# Mutating a minibinder against an Arthrobacter BON domain-containing protein

The target was a BON domain-containing protein from Arthrobacter.

Target sequence: MTMSVDDHSAGAEGGRTAADPDSLEDLLRHAVRRAADCARLDLTVSEGVVVLSGVALRPEDKSRAGFACWCDPGVRAVYNNLTISPGPS

Starting minibinder: MSKFEKIFKLLRLFFSKKELEKFVEKYFKALKDGKFSDKELFEIIDKFMQEMLFELKEKGKDQEVIVKRVKEYMNLMDEIVKVLEEENN

Backbone model:
């Protein structure tokens, strides 16, 4: 009930633990969607390193997406691989 | 004044001399050749800003400093977007 998640610490390296990375992933995804317009957003987090991919609608959306991630204290680095929406060019 | 020159002038307003020296050294050849789209120019500047944020984290700066720098970078990106859009006026 209360701290039962902490009791779940088996120390095993092979399995995924209670997902602080998954929780951070959800928080960052929400932050990015509030800050930027993306046609597609793929966001992963591993050990505080965020990788963004997908399609931003405008150039400023790509930047805002990355900046939203930098504002979170759990983030150590951001690799912003978003492309900018393809036009006819 | 060329689009690149206008954008570089904006960078000089926001970045220190040492930061601009890093930008020029790392990206100058691509920028001097002039063989990149507006999107590519924006992406190079965005990548430089992300590297500067990483350096602040690496130096152990407080998250408050990171957030403040992000806000400054967002303002700069807004100005850069204006310059890129002037081409159609």
């Amino acid at each position: 009930m209360t701290m039962s998640v902490d009791d779940h610490s088996a120390g095993a390296e092979g399995g995924r633990t209670a997902a602080d990375p998954d929780s951070l992933e959800d928080l960052l995804r929400h932050a990015v969607r509030r800050a930027a317009d993306c046609a597609r957003l793929d966001l992963t987090v591993s050990e505080g390193v965020v990788v963004l991919s997908g399609v931003a609608l405008r150039p400023e959306d790509k930047s805002r997406a990355g900046f939203a991630c930098w504002c979170d204290p759990g983030v150590r680095a951001v690799y912003n691989n978003l492309t900018i929406s393809p036009g006819p060019s | 004044m060329s689009k690149f020159e206008k954008i570089f002038k904006l960078l000089r307003l926001f970045f220190s001399k040492k930061e601009l020296e890093k930008f020029v050294e790392k990206y100058f050849k691509a920028l001097k050749d002039g063989k990149f789209s507006d999107k590519e120019l924006f992406e190079i500047i965005d990548k430089f800003m992300q590297e500067m944020l990483f350096e602040l984290k690496e130096k152990g700066k407080d998250q408050e400093v990171i957030v403040k720098r992000v806000k400054e970078y967002m303002n700069l990106m807004d100005e850069i977007v204006k310059v890129l859009e002037e081409e159609n006026n």

All structures and binding changes here were predicted computationally, not observed in an experiment.

## Design 1: L53F+F54W

L53F+F54W gave a much poorer predicted binder than the start. Both binder positions lie in helix 3. F53 kept leucine's contacts with target F67 and W70, while W54 stayed against W70 but traded target A77 for Y79. Binder Q50 lost contact with F67, and binder Q63 lost its hydrogen bond to the W70 backbone. The larger rings may have crowded this patch.

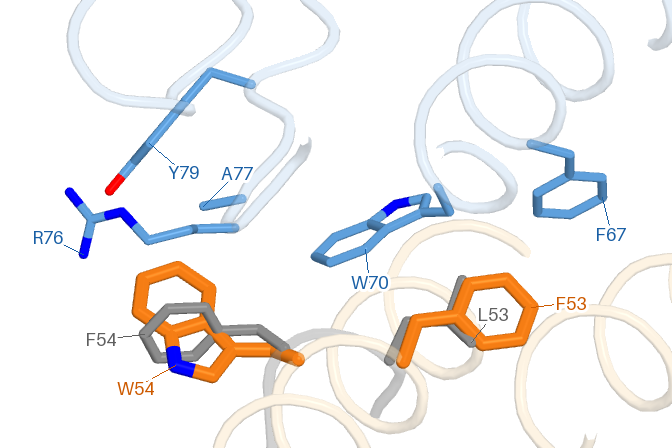
L53F+F54W near target F67, W70, A77 and Y79, with old side chains gray, new ones orange and target residues blue. Throughout, dashed lines are the polar contacts of just the one model drawn; the description keeps to bonds found in a majority of the models.

## Design 2: L53F

With L53F alone, the modelled interaction got far weaker. The ring met the same target residues as leucine, F67 and W70, and binder Q50 again lost F67. This mutation was therefore costly by itself, perhaps because a rigid ring fits between those aromatics less well than leucine does.

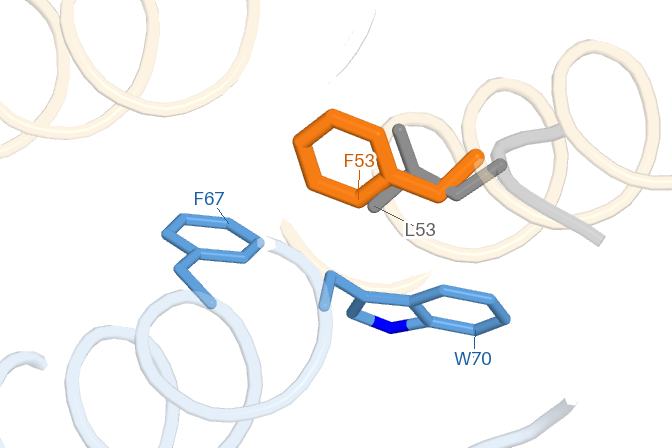
L53F beside target F67 and W70.

## Design 3: I66M+D78E+V81F

I66M+D78E+V81F, all in binder helix 4, made binding less likely by the model. M66 rested against target W70, which isoleucine had only grazed. E78 kept the salt bridge to target R64, and F81 stayed against target E60. Binder F54 and K57 gained contacts with target Y79 and R76, but binder Q63 lost its bond to the W70 backbone. No single mutation could be blamed.

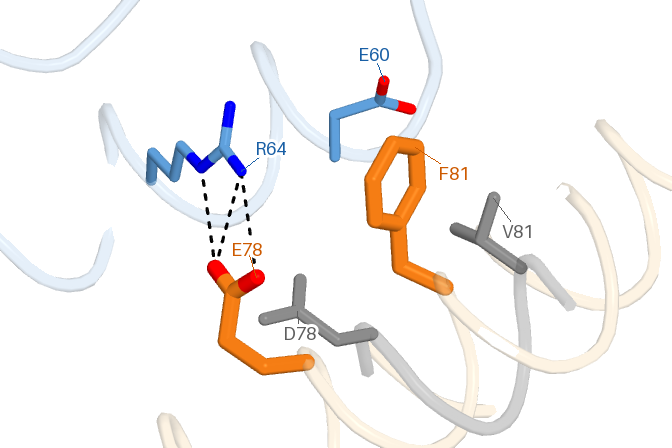
D78E+V81F with target E60 and R64.

## Design 4: M74E

M74E produced a better predicted binder and became the baseline. In helix 4, methionine had lain against target R64 and F67, whereas glutamate kept only F67. Binder Q50 also lost F67, so the contacts did not explain the gain. A negative charge near R64 may have helped, although no salt bridge from E74 appeared in this structure.

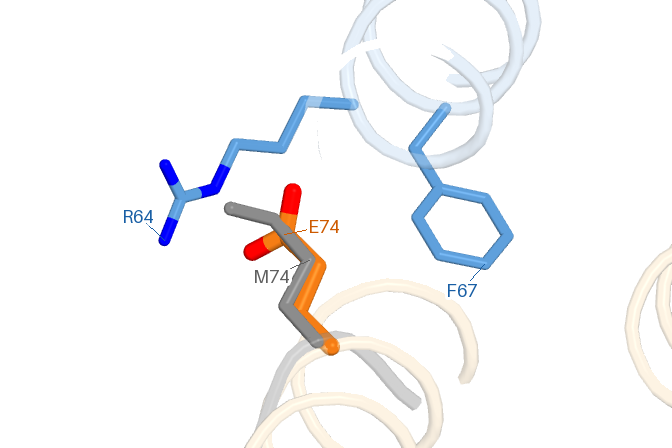
M74E next to target R64 and F67.

## Design 5: K57M

The modelled interaction weakened sharply with K57M. This helix 3 lysine had leaned on target W70 and hydrogen-bonded to the backbone of target V75. Methionine, which has no amine to donate that bond, did neither and only brushed target R76. A salt bridge between binder E43 and target K62 also disappeared. The lysine probably anchored the binder to this target loop.

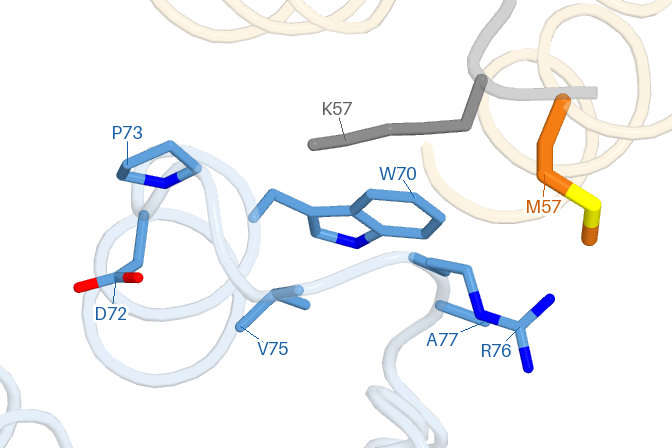
K57M with target W70, D72, P73, V75 and R76.

## Design 6: F54Y

F54Y left predicted binding about where it was, and the baseline stayed. Tyrosine touched target W70 and A77 just as phenylalanine had. Its hydroxyl found no hydrogen-bond partner on the target, suggesting that the ring did the work.

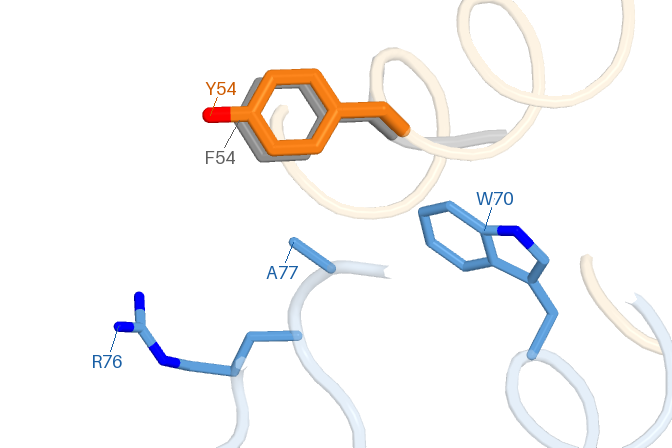
F54Y near target W70, R76 and A77.

## Design 7: Q50R

Q50R was far less likely to bind, by the model. Glutamine in binder helix 3 had hydrogen-bonded to target W70, while arginine made only glancing contact. The tryptophan side chain donates hydrogen bonds and arginine cannot accept them, which may explain the loss.

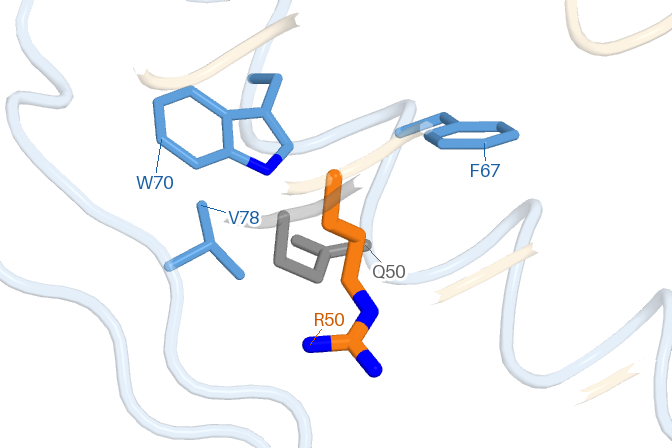
Q50R with target F67, W70 and V78.

## Design 8: K39E+L53F+V65E

Combining K39E+L53F+V65E gave a poorer predicted binder. In helix 3, K39 had rested on target I84; E39 merely skimmed target P59, and binder E43 lost I84 too. F53 still met target F67 and W70, and binder position 65 had no lasting target contact either way. Binder K57 gained a bond to the W70 backbone. Given its earlier result, L53F was a plausible contributor.

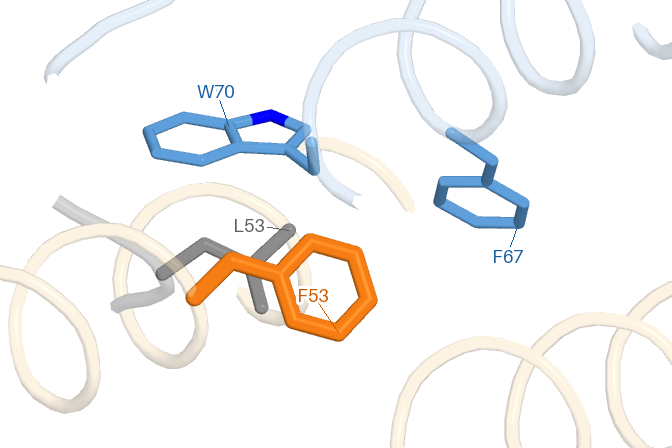
L53F against target F67 and W70.

## Design 9: M77F+L84A

M77F+L84A made no real difference to the modelled interaction and was not kept. In binder helix 4, M77 had touched target F67, whereas F77 lay against target P59, E60 and S63. Binder position 84 made no regular contact before or after, and binder E43 lost target I84. Touching more of the target brought no net benefit.

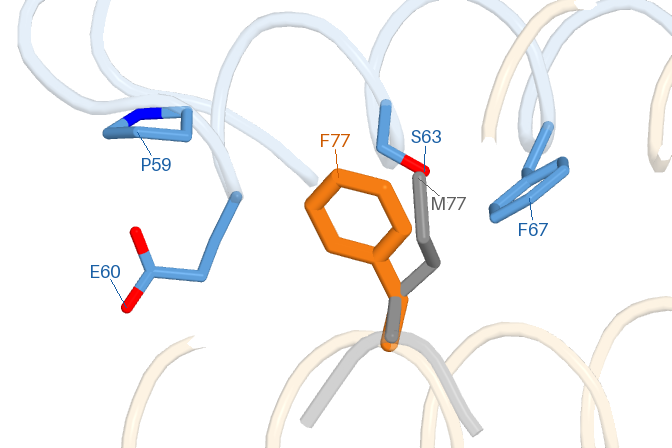
M77F among target P59, E60, S63 and F67.

## Design 10: N88D

N88D was about as likely to bind as the baseline, by the model, and was dropped. Neither side chain at this end of binder helix 4 held a contact with the target, so the added charge presumably had little to act on.

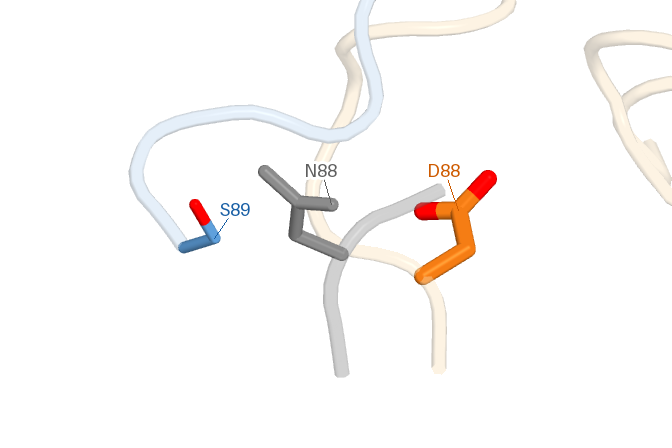
N88D and target S89.

## Design 11: Q63Y+E85I

Predicted binding became much weaker with Q63Y+E85I, both in helix 4. Binder Q63 had hydrogen-bonded to the backbones of target W70 and C71 and touched P73. Tyrosine lay along C71, D72 and P73 but kept only the C71 bond. I85 gave up a salt bridge to target R58, along with an unfavorable approach to target E60. Either lost polar interaction could have mattered.

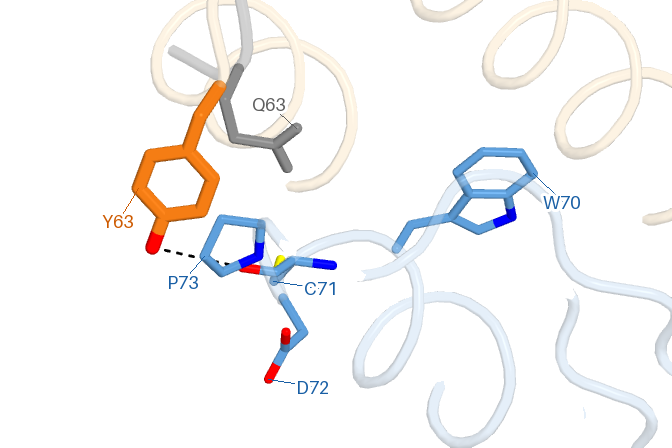
Q63Y with target W70, C71, D72 and P73.

## Design 12: Q50D+D78E

Q50D+D78E strengthened the modelled interaction, and both mutations entered the baseline. Binder D50 kept the hydrogen bond to target W70 and now nestled against it too, while binder K57 gained a bond to the W70 backbone. E78 lost the salt bridge that aspartate had made with target R64. A short acceptor suiting W70 seemed the likelier explanation, but Q50D was not tested alone.

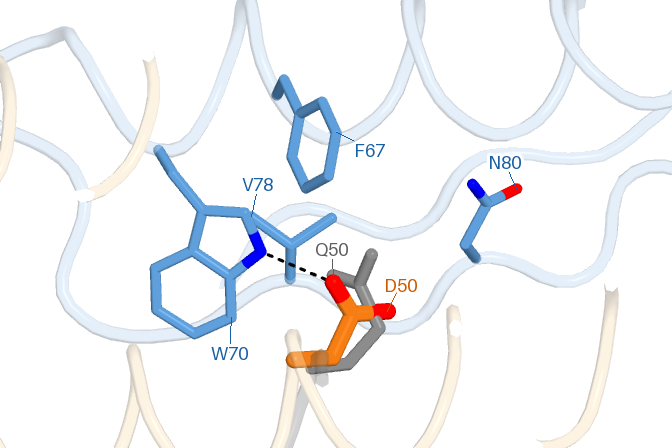
Q50D near target F67, W70, V78 and N80.

## Design 13: F54Y

On the new baseline, F54Y again left predicted binding essentially unchanged and was not adopted. The ring still met target W70 and A77, although binder F42 lost contact with target S63. Either aromatic appeared acceptable here.

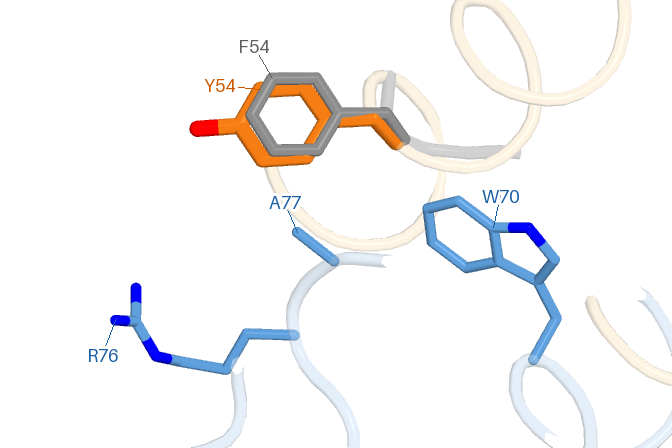
F54Y beside target W70, R76 and A77.

## Design 14: F42Y+M77A+E78D

F42Y+M77A+E78D was more likely to bind, by the model, and became the baseline. In helix 3, F42 had touched target P59 and S63. Tyrosine stayed against P59 and added hydrogen bonds to its backbone and to S63, as a hydroxyl allows. Binder A77 gave up target F67 and only grazed S63.

Returning to D78 restored the salt bridge to target R64, and binder E74 now touched R64 and bridged to it as well, while binder E43 lost its bridge to target K62. The new polar contacts plausibly helped, but the credit could not be divided among the mutations.

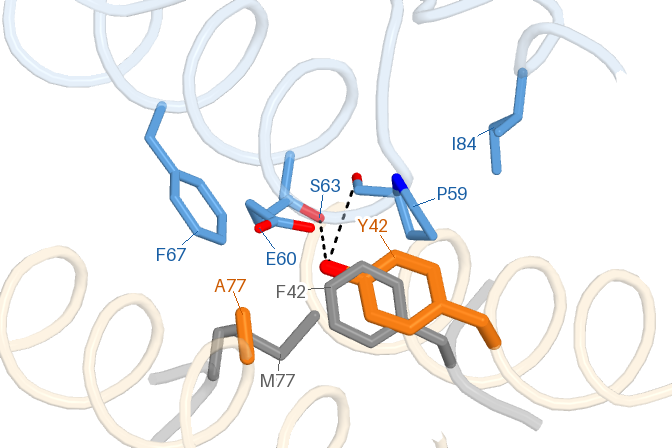
F42Y+M77A with target P59, E60, S63, F67 and I84.

## Design 15: E43N

E43N was neither a better nor a poorer predicted binder, so glutamate stayed. This helix 3 position exchanged contact with target I84 for a hydrogen bond to target K62. Binder K57 lost its bond to the target W70 backbone, and binder E74 disengaged from target R64, with no clear net cost.

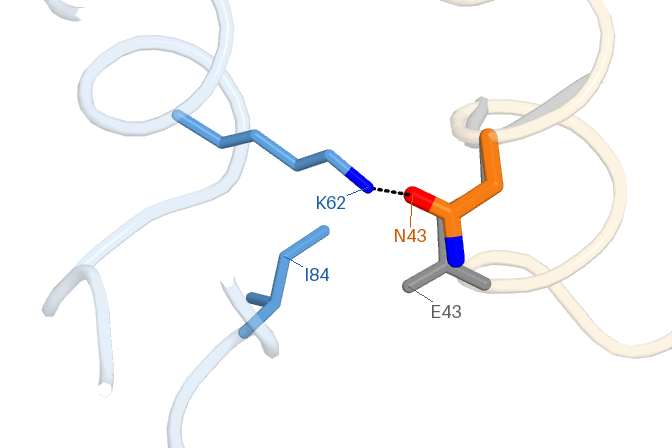
E43N near target K62 and I84.

## Design 16: D46L

The modelled interaction held steady with D46L, which was not carried forward. In helix 3, leucine replaced aspartate's hydrogen bond to target S63 with nonpolar contact against K62 and S63. Binder Y42 took over target I84 from E43, which bridged to K62, while binder F54 and K57 each lost an interaction with target W70. The S63 bond from this position appeared replaceable.

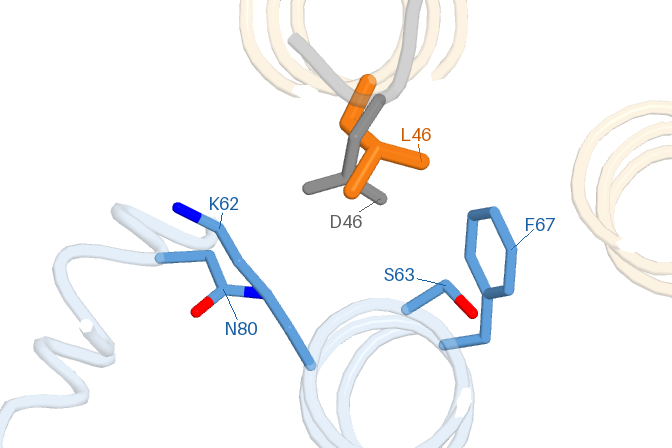
D46L with target K62, S63, F67 and N80.

## Design 17: D46G+D50E+Q63E

D46G+D50E+Q63E was a far poorer predicted binder. G46 lost target S63, and glycine also tends to destabilize helices. E50 touched target W70 without hydrogen-bonding to it. Binder E63 kept target P73 but lost the backbone bonds to W70 and C71, as expected when a carboxylate replaces an amide that donates to carbonyls. Binder E43 shifted from target I84 to K62. The individual costs could not be separated.

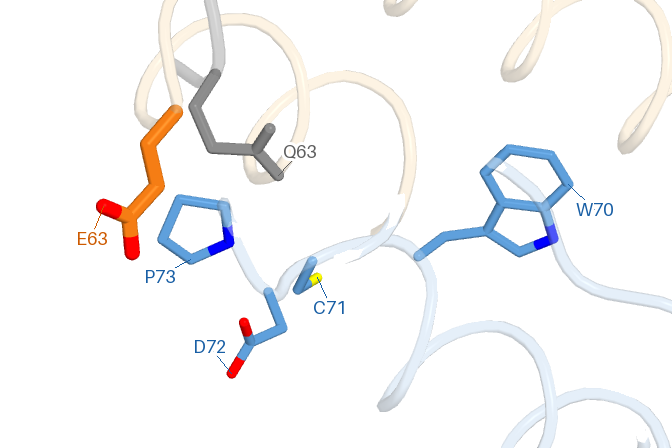
Q63E beside target W70, C71, D72 and P73.

## Design 18: I66A+A77H

With I66A+A77H in helix 4, binding became much less likely by the model. A66 lost a faint contact with target W70, while H77 pressed against target E60, S63, R64 and F67. The binder shifted, gaining some contacts around target W70, P73 and Y79 but losing the hydrogen bond from its D50 to W70. Bulk at binder position 77 was not a sufficient explanation, since methionine and phenylalanine had been accommodated earlier. Histidine's polarity or lost support from I66 might have contributed.

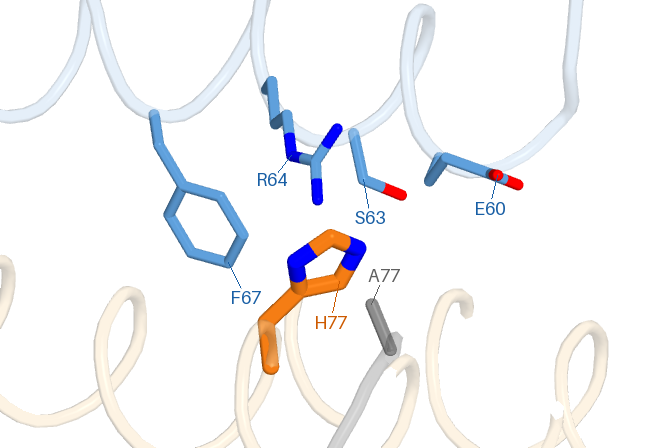
A77H among target E60, S63, R64 and F67.

## Design 19: K39E+Y42F+D46N

K39E+Y42F+D46N, all in helix 3, weakened the modelled interaction. Binder K39 had rested on target I84 and hydrogen-bonded to the S85 backbone; glutamate only brushed I84. F42 still touched target P59 but lost both of tyrosine's hydrogen bonds, while N46 kept its bond to target S63. Binder E43 again moved from I84 to K62. The lost bonds at binder positions 39 and 42 were plausible causes, though neither was isolated.

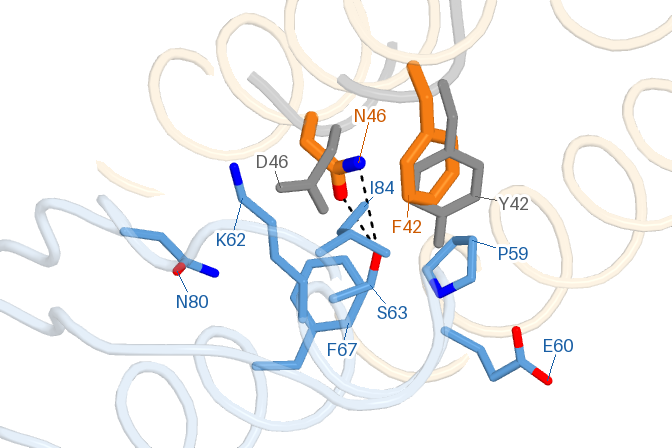
Y42F+D46N with target P59, E60, K62, S63 and I84.

## The best design

Design 14 was the best overall, carrying F42Y+Q50D+M74E+M77A, with binder position 78 back at aspartate. It was a far better predicted binder than the start, and its interface was modelled with confidence.

Final sequence: MSKFEKIFKLLRLFFSKKELEKFVEKYFKALKDGKFSDKELYEIIDKFMDEMLFELKEKGKDQEVIVKRVKEYENLADEIVKVLEEENN

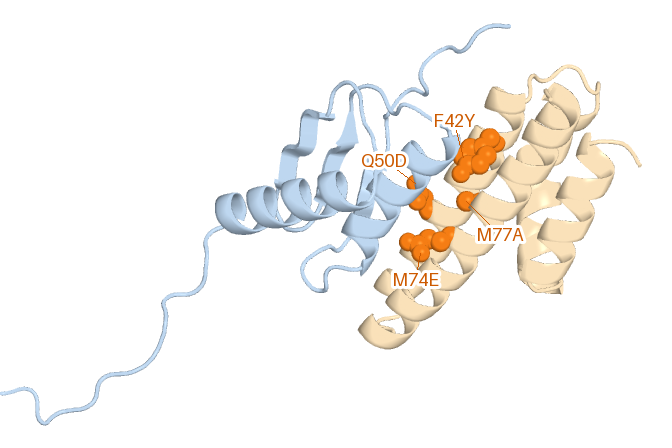
The whole final complex, with the target pale blue, the binder pale orange and side chains that differ from the start as orange spheres.

## What this target wants from a binder

The predictions favored nonpolar contact around target F67, W70 and C71, supplied by binder M49, L53, F54, V67, V70 and Y73. Position 53 preferred leucine to phenylalanine, while 54 accepted phenylalanine or tyrosine.

Around that patch, they favored well-placed polar groups. Binder position 50 suited a short acceptor for target W70, while K57 and Q63 supplied donors to the target backbone between W70 and V75. Acidic residues at binder 74 and 78 complemented target R64. At the other end, the best design used Y42 to bond with target P59 and S63, and K39 to reach target I84 and S85, although neither was tested alone. Binder positions 43, 46 and 88 tolerated the single mutations tried, and alanine sufficed at 77.

The clearest things to avoid, by the model, were L53F, K57M and Q50R. Replacing binder Q63 or K39 also went with weaker predicted binding, though only in combinations. Extra contacts alone were a poor guide, especially when hydrogen bonds around target W70 were lost.